Our target is the 13 kDa ribonucleoprotein-associated protein from Eremothecium gossypii.

Target sequence: MSSTPNPKAFPLADAALTQQILDVVQQASNMRQLKKGANEATKTLNRGISEFIIMAADCEPIEILLHLPLLCEDKNVPYVFVPSRVALGRACGVSRPVIAASITTNDASAIKSQIYAVKDKIETLLI

Starting nanobody: QVQLVESGGGVVQAGGSLRLSCAASGSSITKALTAWYRQAPGNVRRLVAAIMGKNGVTNYEDSVRGRFTISRDNAENTVSLQMNSLKPEDTAIYYCNVETYDEEPGILYSSWGQGTQVTVSS

Predicted structure:
Amino acid sequence: MSSTPNPKAFPLADAALTQQILDVVQQASNMRQLKKGANEATKTLNRGISEFIIMAADCEPIEILLHLPLLCEDKNVPYVFVPSRVALGRACGVSRPVIAASITTNDASAIKSQIYAVKDKIETLLI
Amino acid sequence: QVQLVESGGGVVQAGGSLRLSCAASGSSITKALTAWYRQAPGNVRRLVAAIMGKNGVTNYEDSVRGRFTISRDNAENTVSLQMNSLKPEDTAIYYCNVETYDEEPGILYSSWGQGTQVTVSS
Repeated sequence: MSSTPNPKAFPLADAALTQQILDVVQQASNMRQLKKGANEATKTLNRGISEFIIMAADCEPIEILLHLPLLCEDKNVPYVFVPSRVALGRACGVSRPVIAASITTNDASAIKSQIYAVKDKIETLLI
Repeated sequence: QVQLVESGGGVVQAGGSLRLSCAASGSSITKALTAWYRQAPGNVRRLVAAIMGKNGVTNYEDSVRGRFTISRDNAENTVSLQMNSLKPEDTAIYYCNVETYDEEPGILYSSWGQGTQVTVSS
């Protein structure tokens, strides 16, 4: 286990928020409202279809993710780090680690209220 | 590319203060991820403090939280580190780091200063 999280991976969700984020990621994956990977996340930001971005703080090197916070700020999209790329991968429905994911916009989504509840909590970390 | 020049290092007694400054040129740092790192002899370079992007969310390494303050002056295109209540374990070379993202061509650029020595004596 790494002794401390990478300090460039901020803001870092606490344990309770992490579980809420991972639960919504799993639901979004089941509803086909999820894009996995740093390149796919970048595309959703450029296309204006991302509700929020999740990144893994244990990504090595962390620098491969660092354009995402900056792009998110340009696009006014919330972003957050969770501690584990393995846990994020599981939430995404794959057996490999995932270092970044994007929850995509769907106005008719059955999980819209859950997505927005988590999005609001992430926004409080970015003020 | 951003060019970085650090200043403000020196020798100071324990309990004292120093202010490091990093002047950036070549590009604006107002939307950049800006950070201070330090490296003590025989150790890896470690992040001390960072400011993320235009929104200005900050983070600090635990050992400096409450004692150090990172700030950015957009008009002067500088990032600074106010270091208060200095301890001998703060002795290190301090480096300025700036990361900028250009959507065209989609590249994150990372720039480093030359480093400035801080020595805290007891």

None of the binders discussed here has been made or tested; the structures and the effects on binding are all computed predictions.

In the first trial we work on the second binding loop, CDR2, with the replacement glycine 53 to arginine. Numbers simply count along each chain. The reference, meaning the best design so far, is here the starting design, and its Gly53 makes only marginal contact with the target's Leu70 and Glu73. The predicted affinity of the glycine 53 to arginine variant, set against the reference, comes out far behind. The model offers no placement of Arg53 that we can trust, so there are no new contacts to read. Opposite charge alone might have suited Glu73, so the likelier problem is size: a long side chain where there was none. The reference stays as it was.

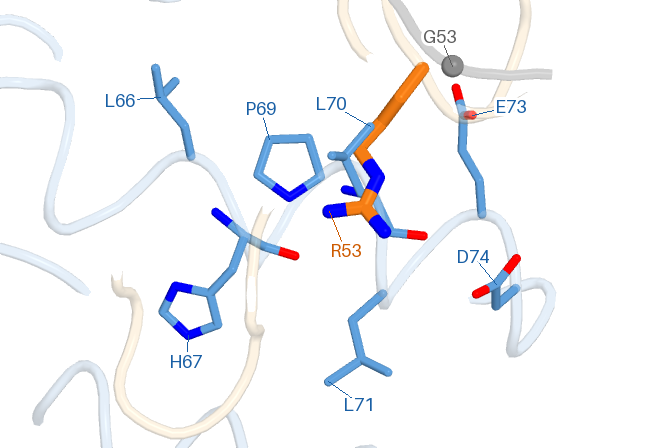
Glycine 53 to arginine, laid onto the earlier design's pose, with the old side chain in gray, the new one in orange, and the target's Leu66, His67, Pro69, Leu70, Leu71, Glu73 and Asp74 in blue. In every panel, a dashed line is a polar contact in that particular model; the text counts only contacts that most of the models share.

The second trial stays in CDR2: valine 57 to leucine. In the reference, Val57 rests against the target's Phe10 and Leu126. The verdict on this variant, as modelled, is stabilizing for binding. Leu57 keeps both neighbors and adds the target's Pro11, while the binder's Asn55 loses its packing against Glu73. Probably the slightly larger hydrophobic side chain simply covers more of a greasy patch. Leucine 57 is carried forward into the new reference.

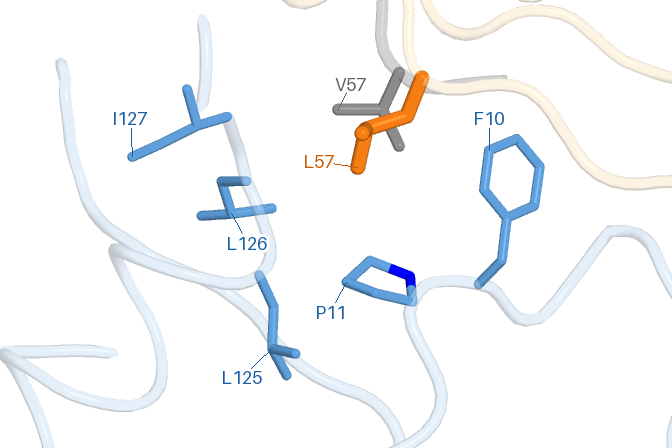
Valine 57 to leucine, with the target's Phe10, Pro11, Leu125, Leu126 and Ile127.

Now to the third binding loop, CDR3, and the replacement tyrosine 101 to glutamate. Tyr101 lies against the target's His67, Leu70 and Leu71. Following this replacement, the target is predicted to be bound much worse than by the reference. No reliable position emerges for Glu101, so we can't say what it touches. A plausible reason is that a charged, non-aromatic side chain is a poor partner for two leucines. The reference is unchanged.

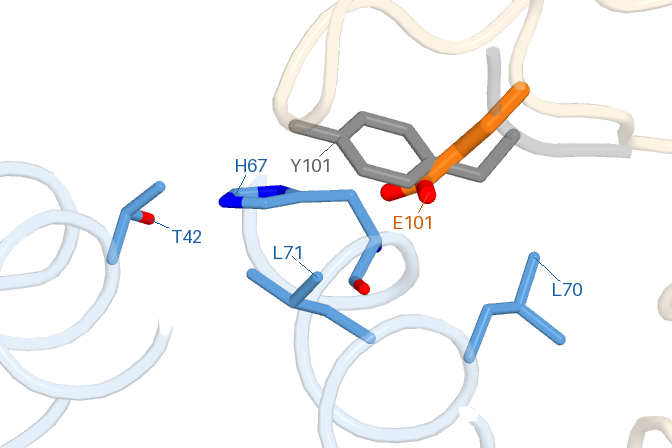
Tyrosine 101 to glutamate, with the target's Thr42, His67, Leu70 and Leu71.

The next trial makes two replacements at once: asparagine 55 to arginine in CDR2, and glutamate 99 to tyrosine in CDR3. Asn55 hydrogen-bonds to the target's Glu73 through its backbone, and to Glu73 and Tyr79 through its side chain. Glu99 forms a salt bridge with the target's Lys8. The predicted affinity of the double variant, set against the reference, comes out ahead. Arg55 keeps the backbone hydrogen bond, forms salt bridges with Glu73 and Glu123, and packs on Glu73 and Leu126. Tyr99 hydrogen-bonds to Lys8 and Glu63, and packs on Glu63 and Leu66. There are costs: the binder's Leu33 and Tyr37 no longer pack on Lys8, and Lys54 loses its backbone hydrogen bond to Glu73. Arginine's positive charge suits the two acids, and tyrosine brings polarity and an aromatic ring together, but this trial can't divide the credit. Both replacements go into the reference.

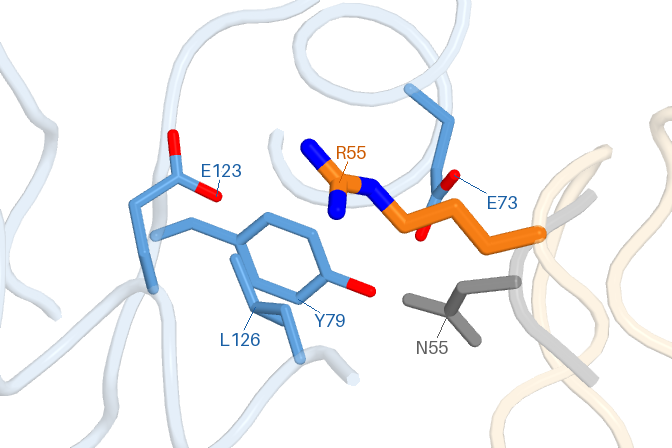
Asparagine 55 to arginine, with the target's Glu73, Tyr79, Glu123 and Leu126.

Two hydrophobic positions in CDR2 change together in the following trial: alanine 50 to leucine and leucine 57 to phenylalanine. Ala50 sits against the target's Phe10; Leu57 covers Phe10, Pro11 and Leu126. The entry reads: a double variant, modelled as strongly destabilizing for binding. Leu50 now touches Pro7 and Lys8 instead of Phe10. Phe57 keeps Phe10 and Leu126, gains Glu73 and Ile127, and gives up Pro11. Around them, the binder's Met52 trades Phe10 for Tyr79, Arg55 loses Leu126, and Leu108 loses Leu66. The added bulk may be pushing neighbors out of place, though we can't tell which replacement does it. Neither is kept.

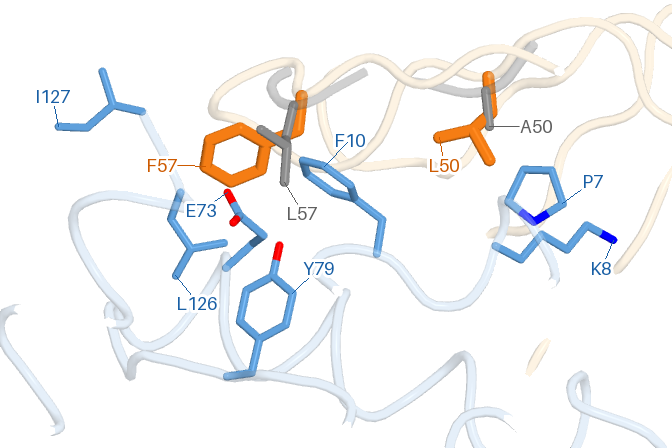
Leucine 57 to phenylalanine and alanine 50 to leucine, with the target's Pro7, Lys8, Phe10, Glu73, Tyr79, Leu126 and Ile127.

Next we pair asparagine 59 to lysine, in CDR2, with tyrosine 101 to arginine, in CDR3. The side chain of Asn59 hydrogen-bonds to the backbone of the target's Pro7, and the residue also packs on Phe10. Tyr101 still covers His67, Leu70 and Leu71. Following this pair, the target is expected to be bound much worse than by the reference. Lys59 keeps Phe10 but not the hydrogen bond. Arg101 stays on the two leucines and gains a salt bridge with Asp74, yet it leaves His67. Elsewhere, the binder's Leu47 loses Lys8, and Glu103 moves off Leu71 and away from the like charge of Asp74. One reading is that the new salt bridge doesn't repay the lost contacts, but the two effects are entangled. The reference stands.

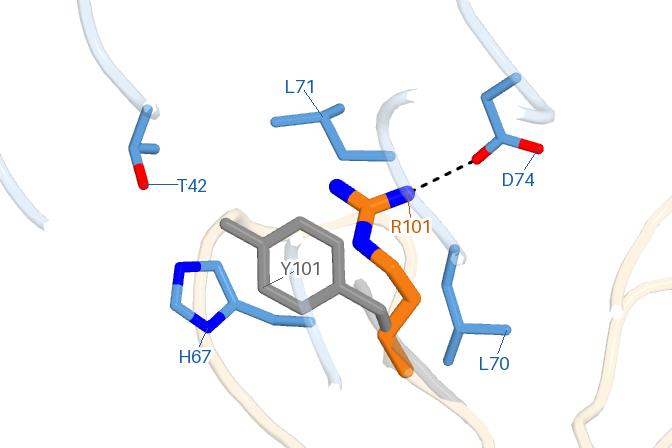
Tyrosine 101 to arginine, with the target's Thr42, His67, Leu70, Leu71 and Asp74.

In this trial serine 28 becomes aspartate, in CDR1, and methionine 52 becomes isoleucine, in CDR2. Ser28 has no lasting contact with the target, whereas Met52 packs on Phe10 and Pro69. The predicted affinity of this variant, set against the reference, comes out ahead. Asp28 finds no lasting contact either. Ile52 holds on to Phe10 and Pro69 and adds Leu70, while the binder's Lys54 regains its backbone hydrogen bond to Glu73 but no longer packs there. The extra hydrophobic contact at 52 is the visible candidate for the gain, though aspartate 28 can't be ruled out. Both replacements are carried forward.

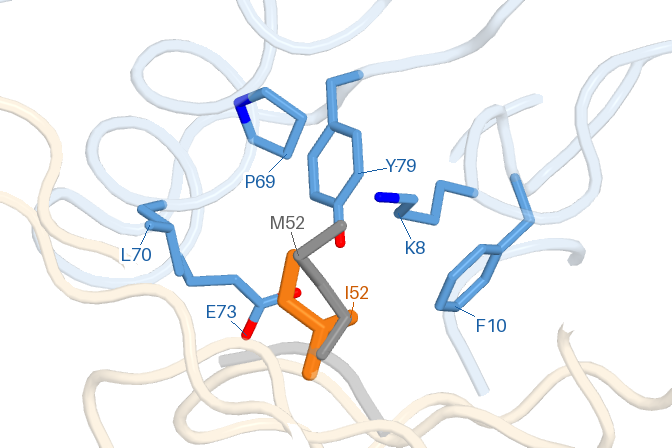
Methionine 52 to isoleucine, with the target's Lys8, Phe10, Pro69, Leu70, Glu73 and Tyr79.

We return to the pair at 55 and 99, now with arginine 55 to tyrosine and tyrosine 99 to phenylalanine. In the reference, Arg55 has its backbone hydrogen bond and salt bridge to Glu73, and packs on Glu73 and Leu126. Tyr99 hydrogen-bonds to Lys8 and Glu63, and packs on both as well as Leu66. The modelled verdict on this double variant is destabilizing for binding. Tyr55 does little more than graze Leu126. Phe99 keeps Glu63 and Leu66 but loses both hydrogen bonds and its contact with Lys8. The binder's Lys54 picks up a hydrogen bond to Asn76, and Leu57 loses Leu126. Replacing charge and polarity with less polar rings probably wastes the charged partners here, though the shares are unknown. The reference remains.

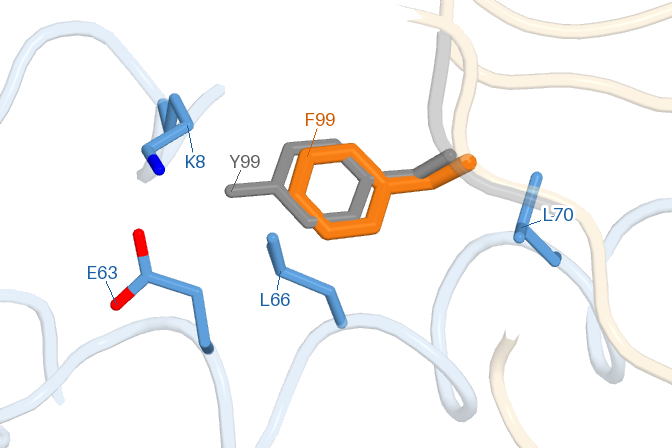
Tyrosine 99 to phenylalanine, with the target's Lys8, Glu63, Leu66 and Leu70.

Here glycine 53 becomes glutamate and threonine 58 becomes serine, both in CDR2. Gly53 just brushes the target's Glu73, and Thr58 just brushes Phe10. Following these replacements, the target is predicted to be bound much worse than by the reference. Yet Glu53 and Ser58 brush the same residues as before, and the binder's Ile52 even gains contact with Glu73. A negative side chain near Glu73 is unpromising, but the contacts don't account for so large a loss. We keep the reference.

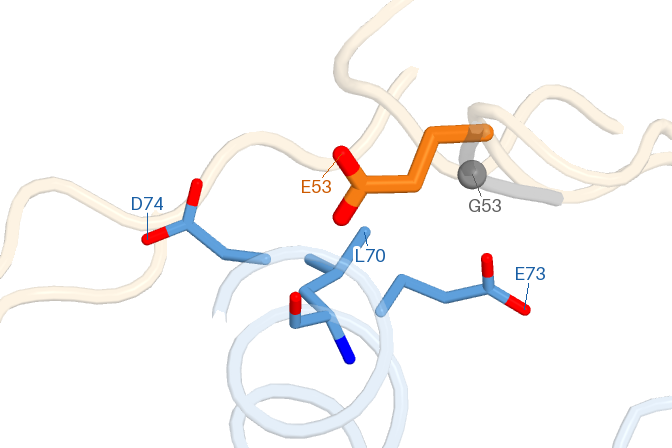
Glycine 53 to glutamate, with the target's Leu70, Glu73 and Asp74.

The next trial trims two CDR2 residues: alanine 50 to glycine and asparagine 59 to serine. Ala50 packs on Phe10. Asn59 does too, and its side chain hydrogen-bonds to the backbone of Pro7. The predicted affinity of the double variant, set against the reference, comes out behind. Gly50 hardly reaches Phe10, whereas Ser59 preserves both of asparagine's contacts. The binder's Leu47 also loses Lys8. The missing methyl group at 50 is a reasonable suspect, but the pairing leaves that open. Neither replacement is adopted.

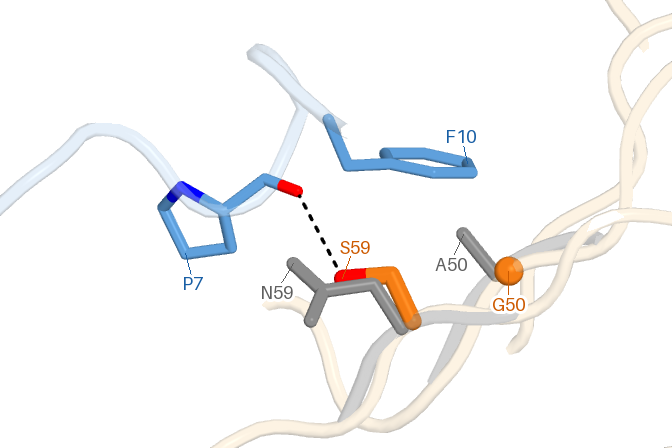
Asparagine 59 to serine and alanine 50 to glycine, with the target's Pro7 and Phe10.

Now a single replacement, leucine 57 to tryptophan. Leu57 packs on the target's Phe10, Pro11 and Leu126. The entry is a single variant, and its computed verdict is strongly destabilizing for binding. Trp57 keeps all three partners and adds Tyr79. The binder's Arg55 gains a salt bridge with Glu123 but loses Leu126. On contacts alone this looks respectable, so they don't explain the result; tryptophan's sheer size may carry a cost they don't show. Leucine 57 stays in the reference.

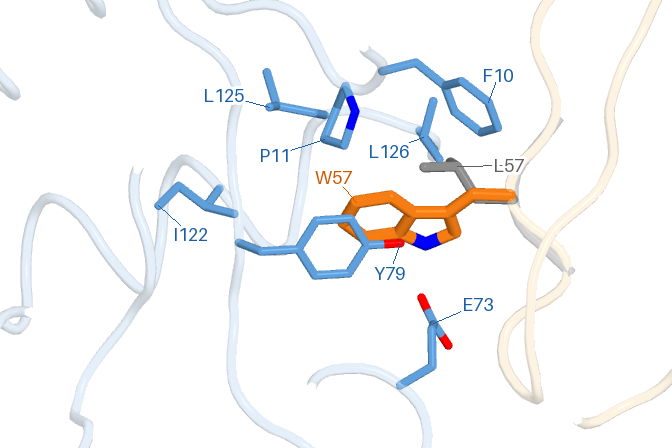
Leucine 57 to tryptophan, with the target's Phe10, Pro11, Glu73, Tyr79, Ile122, Leu125 and Leu126.

Two neighbors in CDR2 change next: isoleucine 52 to leucine and glycine 53 to leucine. Ile52 packs on Phe10, Pro69 and Leu70, while Gly53 only brushes Glu73. Following this pair, the target is expected to be bound much worse than by the reference. Leu52 keeps Phe10 and Pro69 and reaches Glu73 and Tyr79, but drops Leu70. Leu53 makes no lasting contact. The binder's Lys54 swaps its backbone hydrogen bond to Glu73 for one from its side chain to Glu73's backbone, and packs there too. Bulk at 53 that finds no partner is a possible cause, but the change at 52 may also matter. The reference is untouched.

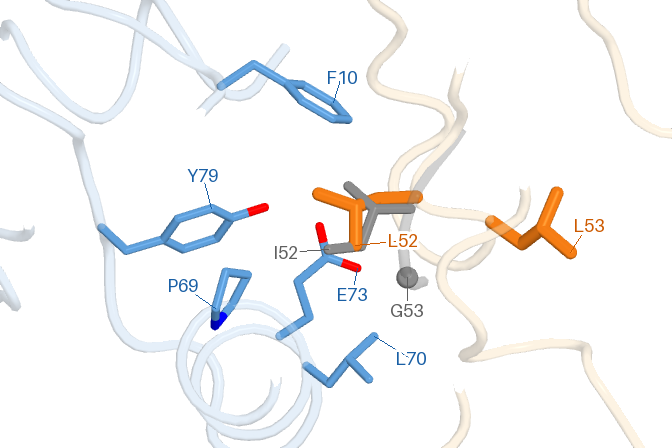
Isoleucine 52 to leucine and glycine 53 to leucine, with the target's Phe10, Pro69, Leu70, Glu73 and Tyr79.

This trial isolates position 55, with arginine 55 to threonine. Arg55 offers Glu73 a backbone hydrogen bond and a salt bridge, and packs on Glu73 and Leu126. The predicted affinity of the variant, set against the reference, comes out behind. Thr55 keeps the backbone hydrogen bond, adds one from its side chain to Glu73, and still packs there, but the salt bridge and Leu126 are gone. The binder's Tyr37 gains packing on Lys8. The likely reason is that a short, neutral side chain can't replace arginine's charge and reach. Arginine 55 remains.

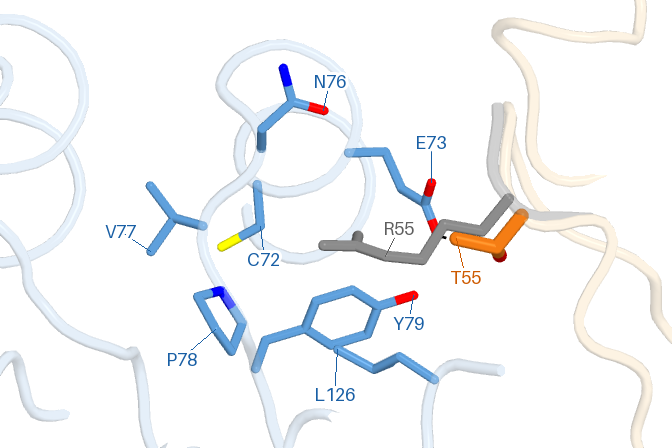
Arginine 55 to threonine, with the target's Cys72, Glu73, Asn76, Val77, Pro78, Tyr79 and Leu126.

We go back to position 52 with isoleucine 52 to proline, joined by threonine 58 to serine. Ile52 packs on Phe10, Pro69 and Leu70; Thr58 brushes Phe10. The verdict on this double variant is, by prediction, strongly destabilizing for binding. The model can't settle the pose of either new residue, so the contacts give no explanation and the two replacements can't be separated. The reference carries on.

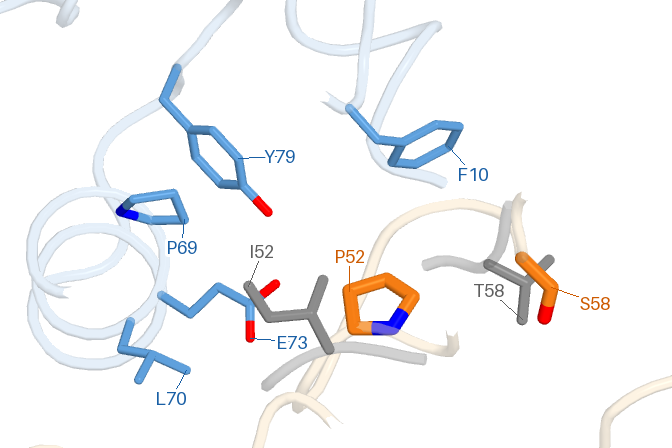
Isoleucine 52 to proline and threonine 58 to serine, with the target's Phe10, Pro69, Leu70, Glu73 and Tyr79.

Another pair: lysine 31 to isoleucine in CDR1, and leucine 57 to phenylalanine in CDR2. Lys31 lies at the edge of Leu70 and Asp74, and Leu57 packs on Phe10, Pro11 and Leu126. Following these replacements, the target is predicted to be bound much worse than by the reference. Ile31 skims Leu70 only. Phe57 keeps its three partners and adds Leu125. Meanwhile, the binder's Lys54 and Arg55 both lose their backbone hydrogen bonds to Glu73, and Arg55 stops packing there, although Tyr37 gains Lys8 and Ile52 gains Glu73. Removing a positive charge near Asp74 could hurt, as could the disturbance around Glu73; the trial can't weigh them. Neither replacement is kept.

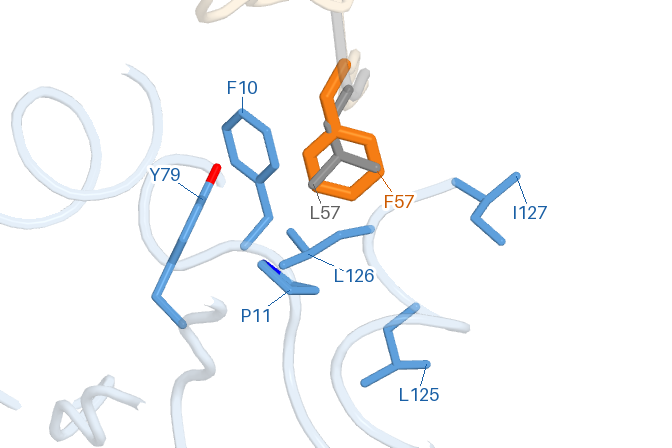
Leucine 57 to phenylalanine, with the target's Phe10, Pro11, Tyr79, Leu125, Leu126 and Ile127.

The next pair spans two loops: isoleucine 52 to alanine in CDR2 and leucine 108 to tyrosine in CDR3. Ile52 packs on Phe10, Pro69 and Leu70, and Leu108 on Glu63 and Leu66. The predicted affinity of this variant, set against the reference, comes out far behind. Ala52 retains only Phe10, and Tyr108 only Glu63. The binder's Leu33 loses Phe10, Lys54 its backbone hydrogen bond to Glu73, and Tyr99 its hydrogen bond to Lys8. New contacts appear as well: Tyr37 packs on Lys8, Arg55 hydrogen-bonds to the backbone of Leu126, and Tyr99 to that of Glu63. Lost hydrophobic cover at both sites is the likely theme, with the shares unknown. The reference holds.

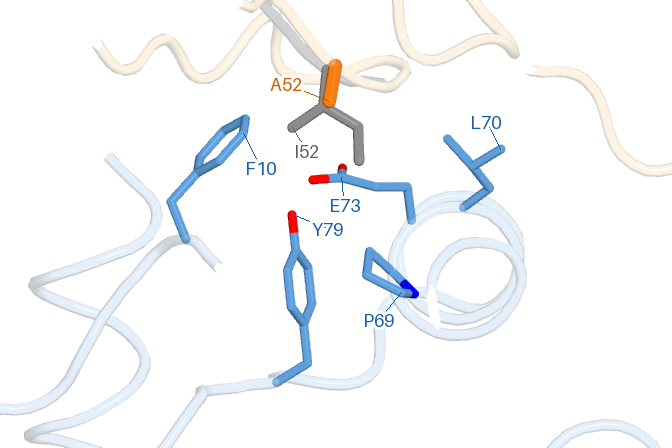
Isoleucine 52 to alanine, with the target's Phe10, Pro69, Leu70, Glu73 and Tyr79.

Tyrosine 101 to arginine now comes by itself. Tyr101 packs on His67, Leu70 and Leu71. The single variant's modelled verdict is destabilizing for binding. Arg101 again holds the two leucines and forms a salt bridge with Asp74, without His67. The binder's Leu33 loses Leu66, and Glu103 loses both Leu71 and its salt bridge with Lys75, while Tyr37 gains Lys8. The aromatic ring probably suits this patch better than a charge does, even a charge with a partner. Tyrosine 101 stays.

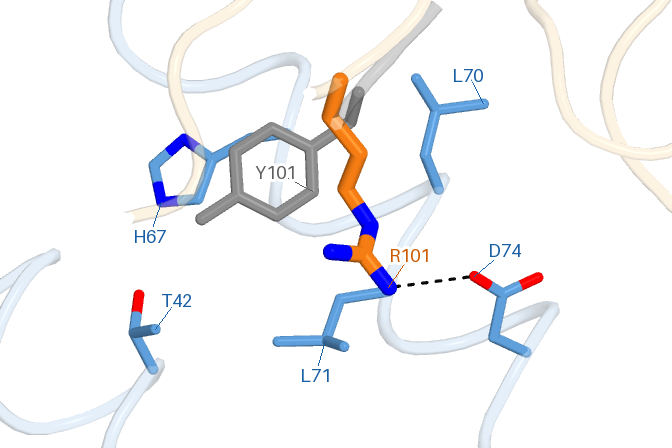
Tyrosine 101 to arginine, with the target's Thr42, His67, Leu70, Leu71 and Asp74.

Last comes lysine 31 to glutamate, alone in CDR1. Lys31 lightly touches Leu70 and Asp74. Following this replacement, the target is expected to be bound worse than by the reference. Glu31 sits close to Asp74, negative beside negative, and that repulsion is the likely reason. Lysine 31 stays.

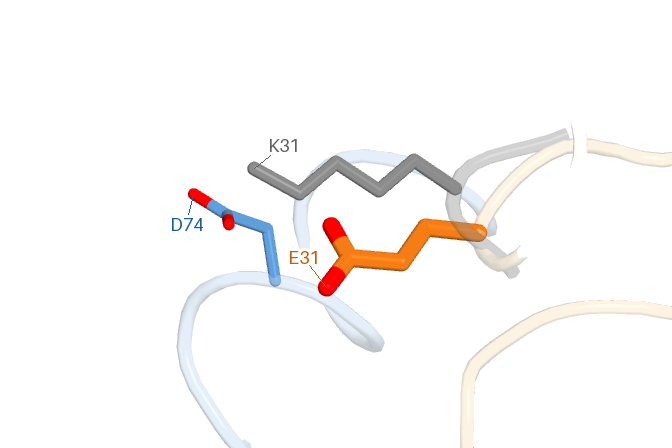
Lysine 31 to glutamate, with the target's Asp74.

So the overall best is the design from the seventh trial. It carries aspartate 28, isoleucine 52, arginine 55, leucine 57 and tyrosine 99, and is predicted to bind far better than the starting design.

Final nanobody: QVQLVESGGGVVQAGGSLRLSCAASGSDITKALTAWYRQAPGNVRRLVAAIIGKRGLTNYEDSVRGRFTISRDNAENTVSLQMNSLKPEDTAIYYCNVYTYDEEPGILYSSWGQGTQVTVSS

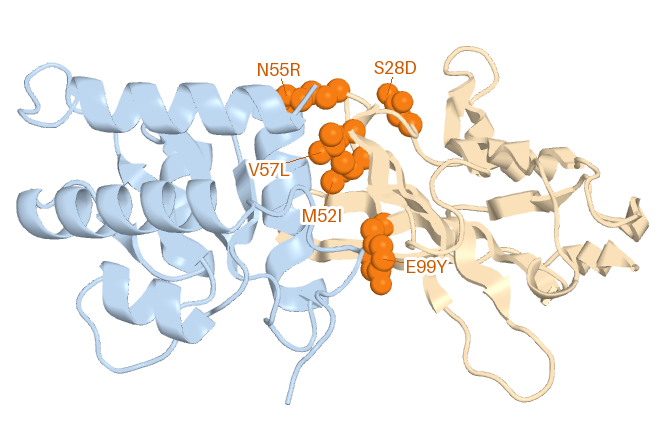
The whole final complex, with the target in pale blue, the binder in pale orange, and the side chains that differ from the start as orange spheres.

What does this target want from a binder, then? The predictions favor a hydrophobic side chain of middling size at position 57, against Phe10, Pro11 and Leu126. Leucine is favored over valine and, tested alone, over tryptophan; phenylalanine did badly, but only in company. At 52, facing Phe10, Pro69 and Leu70, they favor isoleucine, though every trial there included a second change.

At 101, keep tyrosine on His67, Leu70 and Leu71: glutamate and arginine each lose when tested alone. At 55, arginine suits acidic Glu73 and is favored over threonine by a clean comparison. At 99, tyrosine can serve Lys8, Glu63 and Leu66 together, but its share was never isolated. At 31, near Asp74, avoid a negative charge; lysine is the safer choice.

Leave 53 as glycine: arginine alone was predicted to be much worse, and glutamate and leucine fared no better in pairs. Alanine 50, asparagine 59 and leucine 108 also look worth keeping, with less certainty, because their replacements were always paired. And remember tryptophan 57 and arginine 101: a new contact, even a salt bridge, doesn't guarantee a better predicted binder.